Client: What is the target, and where is the site?

Consultant: It is a putative eukaryotic Ran-binding protein 1. The site spans strands and loops, including its last residues.

Client: The target sequence is: MADGKAENELMEIEEIAVSDGGAARFAPVEVKSGEEKYNIVWEETGKLLRFDEGENAWKERGQGMAKILQKKEDSGVYMFVFRREGVGKLAAQHYLLRGMTIKVHPQSEKALLWTAFKDYSDDEEGFPERFVLRFASKELADSGLKAFNDALSKTTT

The starting nanobody is: QVQLQESGGGLVQAGGSLRLSCAASGTLDNFILLGWYRQAPGKEREFVAAIVSGFMTNYADSVKGRFTISRDNAKNTVYLQMNSLKPEDTAVYYCAVVFVTSGDRELYTYWGQGTQVTVSS

Backbone model:
């Protein structure tokens, strides 16, 4: 049976990633997620929402880990990744480009709001997507805002 | 695979107008961003305007209302109409296209050579 998810080789974490406790007796198999080419410059847990244009509504993408990544071999390339807790399924993946803006959500100081020019989490072609990332506190949201803006100021494009 | 060539730069008085063109050789299918950046002497390159995901336009705050980006698909050319020019618009203007490859999702950027715009007071 062929795996129809070939488009996920960069950012998908295989189900054999990092020990689940009982499976840790053997030497870990290194799983390439594509993140090994990047340094983590910021990370934080949160809840991700994405706007569904067809339903005109914000839909939960899940609770998980948000990261801003900087490419090791090209310091002017930054990418945002969000992986759901558990097996680490991608819920957001897009490059940070200078023309993007991010702001504190007008209804919540604990949340950030932005539009990705093209997000690849659902398919290979990518689409423009609007996101909200909700944090546990204002301080954590402020940290994320600073990290996003720092990356946007340093990205080549 | 993609080559970009800017034209239309020059010297113009403050308050004037200029239209930049960027002709592309090669395919522009499925780009993330196709647009313009600029760099003034001693400053970092900054975003100006772009067509995003094939059809949406996005502008830097400093140029909104004065600059208009457009595209002619038949000529494979993107334009930047610059009105109400100010001395602070003086810079080398670069055309760029940004892709992400399917499969490995690597980002690629192709740049033009740049065209000088000088706005005198």
């Amino acid at each position: 049976m062929a795996d129809g998810k070939a488009e996920n080789e960069l950012m998908e974490i295989e189900e054999i990633a990092v020990s689940d406790g009982g499976a840790a007796r053997f030497a870990p198999v290194e799983v390439k997620s594509g993140e090994e080419k990047y340094n983590i410059v910021w990370e934080e847990t949160g809840k991700l929402l994405r706007f569904d244009e067809g339903e005109n509504a914000w839909k939960e993408r899940g609770q998980g880990m948000a990261k801003i990544l900087q490419k090791k071999e090209d310091s002017g390339v930054y990418m945002f990744v969000f992986r759901r807790e558990g097996v680490g399924k991608l819920a957001a993946q897009h490059y940070l480009l200078r023309g993007m803006t991010i702001k504190v959500h007008p209804q919540s100081e604990k949340a950030l709001l932005w539009t990705a020019f093209k997000d690849y989490s659902d398919d290979e072609e990518g689409f423009p997507e609007r996101f909200v990332l909700r944090f546990a506190s204002k301080e954590l949201a402020d940290s994320g805002l600073k990290a996003f803006n720092d990356a946007l100021s340093k990205t080549t494009t | 695979q993609v080559q970009l060539q800017e034209s239309g730069g020059g010297l113009v008085q403050a308050g004037g107008s200029l239209r930049l063109s960027c002709a592309a050789s090669g395919t522009l299918d499925n780009f993330i961003l196709l647009g313009w950046y600029r760099q003034a002497p001693g400053k970092e390159r900054e975003f100006v305007a772009a067509i995003v995901s094939g059809f949406m336009t996005n502008y830097a705050d400093s140029v909104k209302g004065r600059f208009t980006i457009s595209r002619d698909n038949a000529k494979n050319t993107v334009y930047l109409q610059m009105n109400s020019l100010k001395p602070e618009d003086t810079a080398v203007y670069y055309c760029a296209v940004v892709f992400v490859t399917s499969g490995d999702r690597e980002l690629y950027t192709y740049w033009g050579q740049g065209t000088q715009v000088t706005v005198s007071s």

Consultant: Numbering is sequential along each chain, not by an antibody scheme. All structures and binding effects here are computed, and none has been tested experimentally.

Client: The first mutant changes the binder's valine 100 to leucine, serine 102 to asparagine, leucine 107 to valine and threonine 109 to glutamine. Val100 and Leu107 rest on target Tyr95, Thr109 on target Thr157, and Ser102 grazes target Glu124.

Consultant: A large predicted loss, with no reliable binding mode. Reshaping both residues against Tyr95 may spoil the fit, but no swap is isolated.

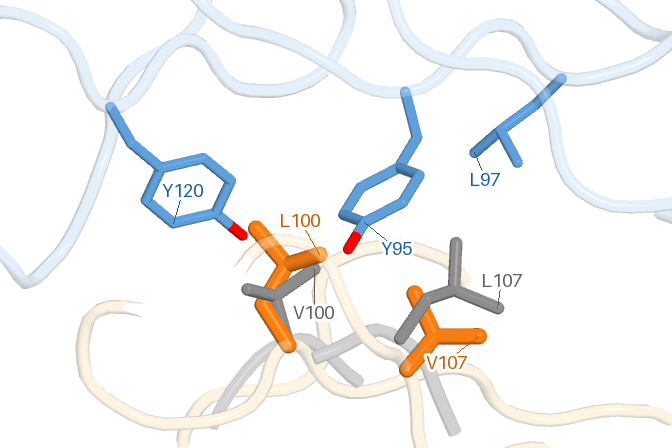
Leucine 107 to valine and valine 100 to leucine, overlaid on the earlier pose near target Tyr95 and Tyr120, with old side chains gray, new ones orange and target residues blue. In every panel, a dashed line is a polar contact in that particular model; some don't hold up in repeat predictions, and the text doesn't count them.

Client: Back on the starting design, what about isoleucine 32 to phenylalanine, valine 52 to isoleucine, asparagine 58 to methionine and glutamate 106 to isoleucine? The originals respectively meet target Lys118 and Tyr120, Phe117, the Gly99 backbone, and Lys37 and Lys71.

Consultant: The calculation strongly disfavors it, and the placement is uncertain. Methionine and isoleucine cannot reproduce the hydrogen bond and salt bridges at 58 and 106, which may contribute.

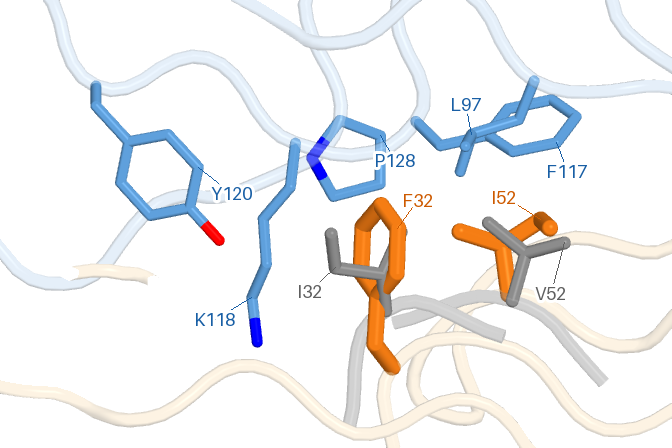
Isoleucine 32 to phenylalanine and valine 52 to isoleucine, near target Phe117, Lys118 and Tyr120.

Client: And serine 53 to isoleucine, glycine 103 to isoleucine, arginine 105 to tyrosine and leucine 107 to phenylalanine? Ser53 hydrogen-bonds to target Phe117, Gly103 makes little contact, and Arg105 and Leu107 bond through their backbones to target Tyr95.

Consultant: It ranks far lower, without a dependable pose. Bulky replacements could disturb that backbone pairing.

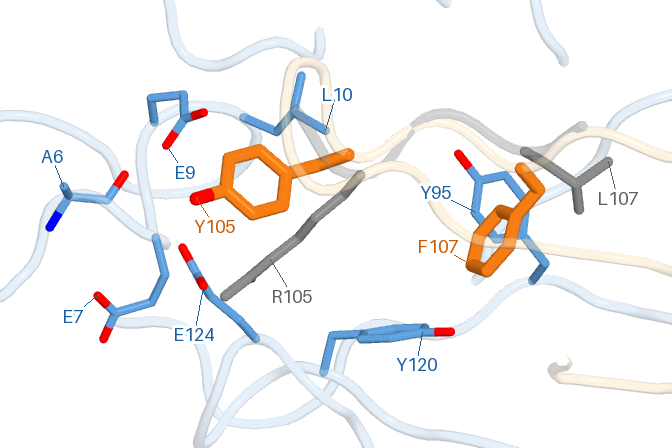
Arginine 105 to tyrosine and leucine 107 to phenylalanine, overlaid on the earlier pose near target Tyr95 and Tyr120.

Client: What about methionine 56 to isoleucine? This CDR2 residue lies against target Pro128.

Consultant: That is computed to be very unfavorable. Ile56 meets target Phe117 instead, the binder shifts, and framework Tyr37 and Arg45 lose target Thr157 and Arg98, respectively. A branched side chain may fit less well than flexible methionine.

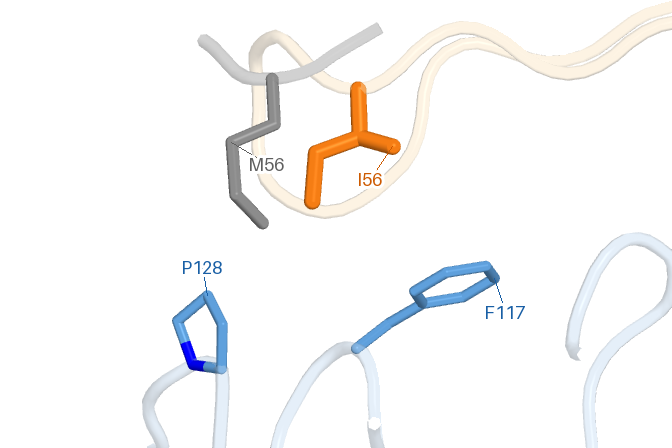
Methionine 56 to isoleucine, with target Phe117 and Pro128.

Client: Next come asparagine 58 to threonine, aspartate 104 to threonine, glutamate 106 to aspartate and tyrosine 108 to leucine. Asn58 bonds to target Gly99 and Glu106 pairs with target Lys37 and Lys71; the others make little or no contact.

Consultant: A predicted gain, making this the best design so far. Thr58 keeps the Gly99 bond and Asp106 the Lys71 salt bridge, while Thr104 and Leu108 have no lasting partners. These contacts don't explain the improvement.

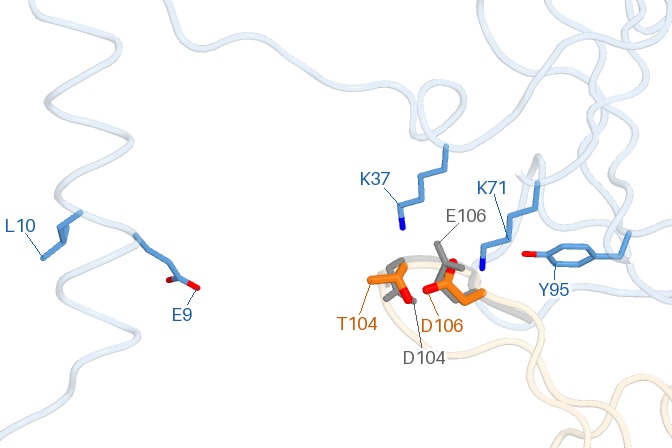
Glutamate 106 to aspartate and aspartate 104 to threonine, near target Glu9, Lys37 and Lys71.

Client: From there, asparagine 30 to tryptophan, leucine 33 to isoleucine, methionine 56 to isoleucine and serine 102 to histidine? The originals respectively touch target Lys118, Leu97, Pro128 and, faintly, Glu124.

Consultant: It ranks much lower and has no convincing placement. Ile56, already disfavored alone, is one suspect.

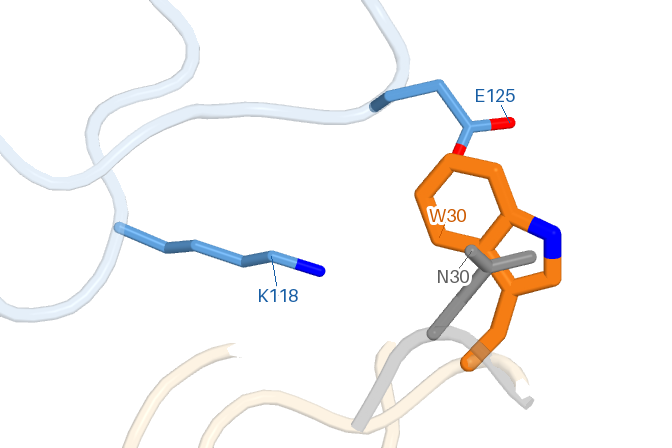
Asparagine 30 to tryptophan, overlaid on the earlier pose near target Lys118 and Glu125.

Client: How about phenylalanine 31 to isoleucine? In CDR1, it now only brushes target Lys118.

Consultant: The ranking is essentially unchanged, so the swap isn't kept. Ile31 bonds to Lys118 through its backbone, suggesting the ring is dispensable.

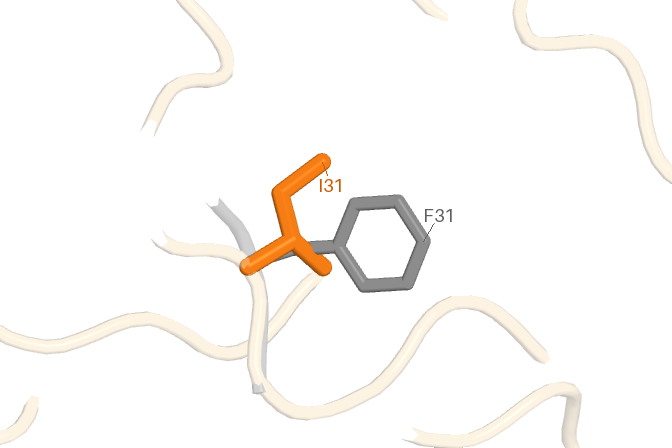
Phenylalanine 31 to isoleucine, with no target residue near enough to draw.

Client: And threonine 109 to leucine, where CDR3 sits against target Thr157?

Consultant: The predicted loss is large. Leu109 hardly reaches Thr157, and binder Trp111 loses it too. A larger, nonpolar residue probably fits poorly beside the target's polar chain end.

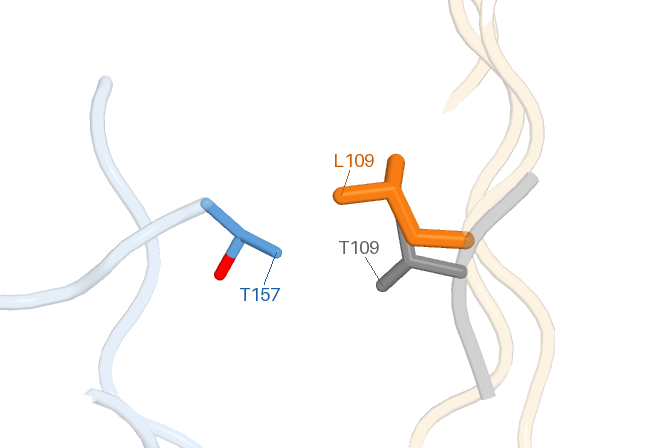
Threonine 109 to leucine, beside target Thr157.

Client: What of valine 52 to threonine, in CDR2 against target Phe117?

Consultant: The calculation favors it, so it becomes the best design so far. Thr52 stays on Phe117 and binder Met56 joins it, although binder Asn30 and Ser53 lose contacts. Threonine keeps valine's shape, and its hydroxyl may suit a partly exposed position.

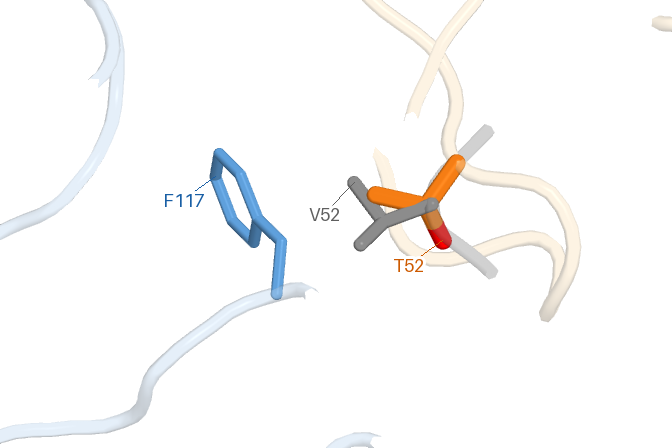
Valine 52 to threonine, beside target Phe117.

Client: Then aspartate 106 to glycine? This CDR3 residue now forms a salt bridge with target Lys37.

Consultant: It is strongly disfavored. The bridge disappears, and binder Arg105 loses hydrogen bonds to target Gln93 and Tyr120. Glycine removes the charge and may loosen the loop.

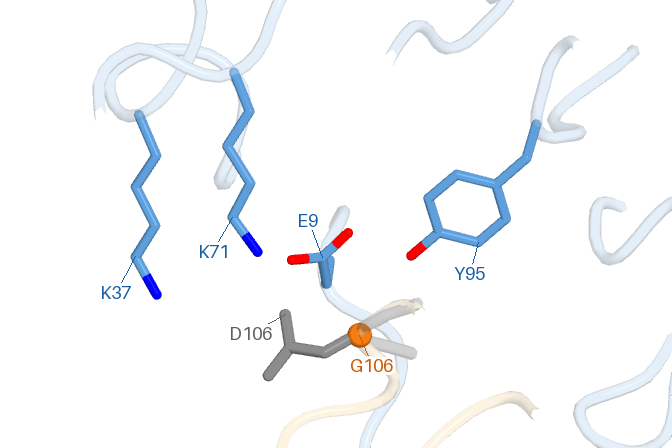
Aspartate 106 to glycine, near target Lys37, Lys71 and Tyr95.

Client: Consider phenylalanine 31 to isoleucine, glycine 103 to arginine, aspartate 106 to glutamate and threonine 109 to aspartate. The originals respectively contact target Lys118, Glu124, Lys37 and Thr157.

Consultant: Together they rank far lower. Arg103 bonds backbone to backbone with target Glu7, Glu106 forms no salt bridge, and Ile31 and Asp109 keep their partners. CDR3 may be rearranged, but the culprit is unclear.

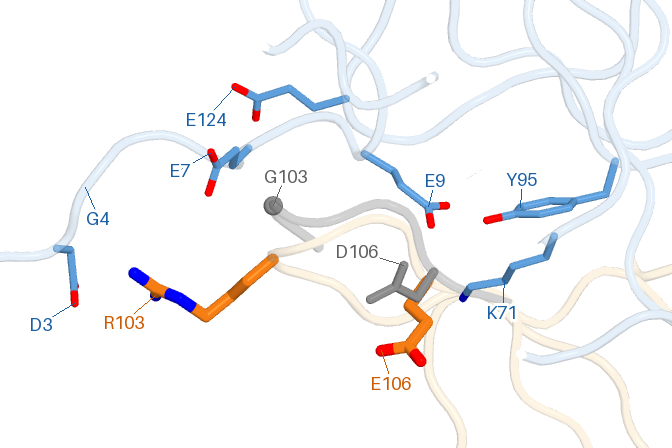
Aspartate 106 to glutamate and glycine 103 to arginine, near target Glu7, Lys71 and Glu124.

Client: What about leucine 33 to tyrosine, threonine 52 to methionine, threonine 58 to serine and leucine 107 to tyrosine? Leu33 and Thr52 touch target Phe117, Thr58 bonds to target Gly99, and Leu107 nestles among target Val77, Tyr95 and Leu97.

Consultant: Another large predicted loss, with no trustworthy pose. Crowding at 52 or 107 is plausible.

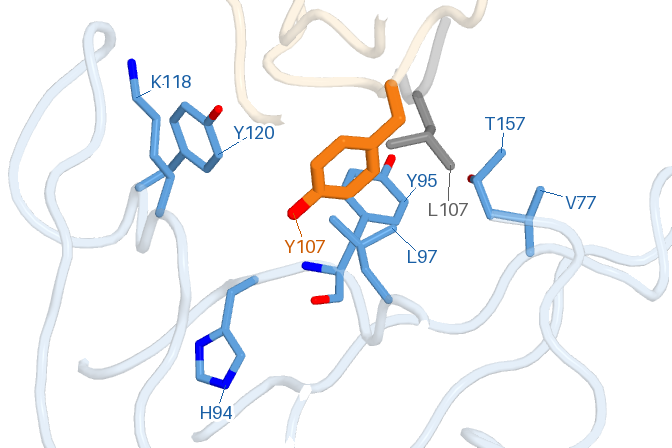
Leucine 107 to tyrosine, overlaid on the earlier pose near target Val77, Tyr95 and Leu97.

Client: And leucine 33 to tyrosine alone? It rests on target Leu97 and Phe117.

Consultant: It ranks about level and isn't carried forward. Tyr33 keeps that packing and adds hydrogen bonds to the backbone of target Arg98 and Thr157. The ring apparently fits, so it is unlikely to explain the previous mutant's loss by itself.

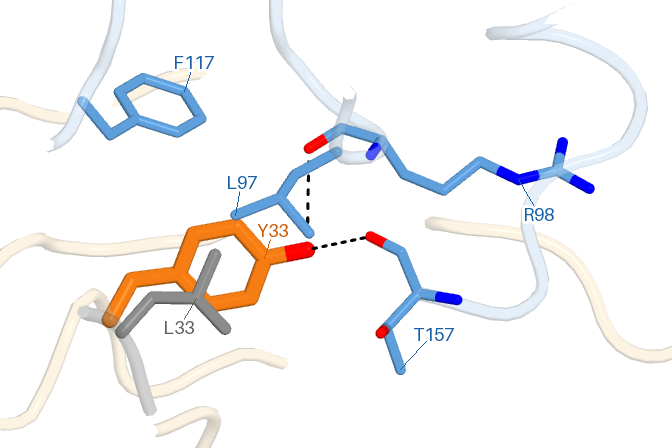
Leucine 33 to tyrosine, among target Leu97, Arg98, Phe117 and Thr157.

Client: Now phenylalanine 31 to isoleucine, leucine 33 to tyrosine, phenylalanine 99 to lysine and threonine 101 to serine. Phe31 bonds to target Lys118, Leu33 touches target Leu97 and Phe117, and the CDR3 pair have no stable partners.

Consultant: This is computed to be favorable and becomes the best design so far. Binder Tyr33 and Thr109 hydrogen-bond to target Thr157, while Lys99 and Ser101 stay unengaged. The first two swaps were neutral singly, so the combination or an indirect CDR3 effect may be responsible. Binder Arg105 again loses its bonds to target Gln93 and Tyr120, so those seem expendable.

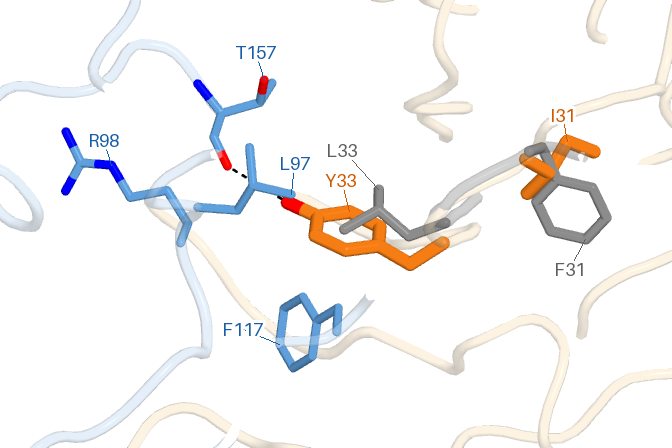
Leucine 33 to tyrosine and phenylalanine 31 to isoleucine, with target Leu97, Phe117 and Thr157.

Client: From that design, threonine 52 to lysine, against target Phe117?

Consultant: The calculation disfavors it heavily and settles on no pose. A long, charged side chain probably fits badly where compact valine and threonine sit.

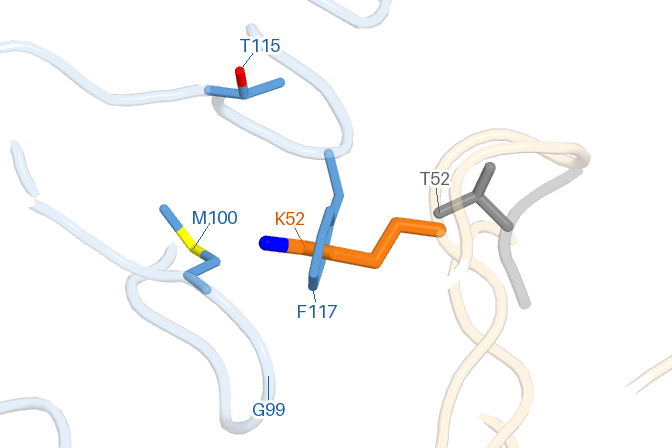
Threonine 52 to lysine, overlaid on the earlier pose near target Thr115 and Phe117.

Client: And tyrosine 33 to glycine, aspartate 106 to glutamate, leucine 108 to tyrosine and threonine 109 to serine? Tyr33 covers target Leu97 and Phe117 and, like Thr109, bonds to target Thr157. Asp106 now only skims the target, and Leu108 has no steady partner.

Consultant: It ranks far lower, with its placement unresolved. Removing the ring could leave a cavity, though the other swaps may contribute.

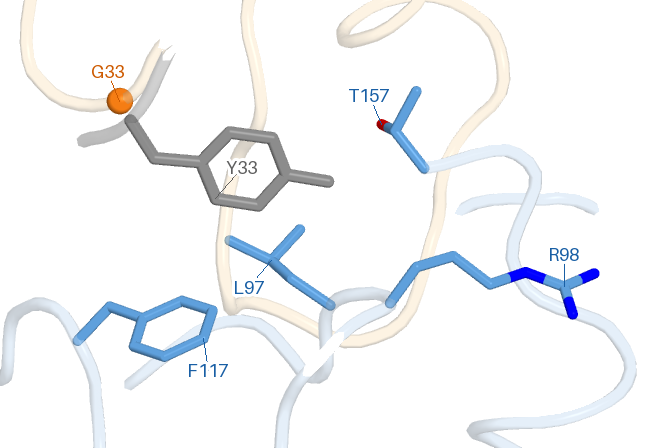
Tyrosine 33 to glycine, overlaid on the earlier pose near target Leu97, Phe117 and Thr157.

Client: Which design is best overall?

Consultant: The one carrying Ile31, Tyr33, Thr52, Thr58, Lys99, Ser101, Thr104, Asp106 and Leu108. It ranks far higher than the start, with a confidently predicted interface.

Its sequence is: QVQLQESGGGLVQAGGSLRLSCAASGTLDNIIYLGWYRQAPGKEREFVAAITSGFMTTYADSVKGRFTISRDNAKNTVYLQMNSLKPEDTAVYYCAVVKVSSGTRDLLTYWGQGTQVTVSS

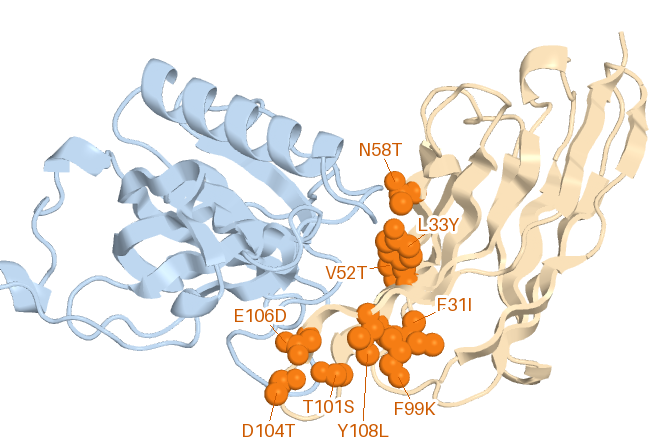
The final complex, with the target pale blue, the binder pale orange and side chains differing from the start as orange spheres.

Client: So what does this target want from a binder?

Consultant: The predictions favor nonpolar cover for target Tyr95, Leu97 and Phe117, with hydrogen bonds around it. Binder Val100 and Leu107 cover Tyr95, and the backbones of Arg105 and Leu107 bond to it. Against Phe117, they favor leucine or tyrosine at binder position 33, compact threonine at 52 and flexible methionine at 56. Small, polar Thr58 and Thr109 meet target Gly99 and Thr157, supported by framework Tyr37, Phe47 and Trp111.

The clearest swaps to avoid, each disfavored alone, are lysine at 52, isoleucine at 56, glycine at 106 and leucine at 109. Replacing Leu107 also looks risky, though that evidence comes only from combined swaps.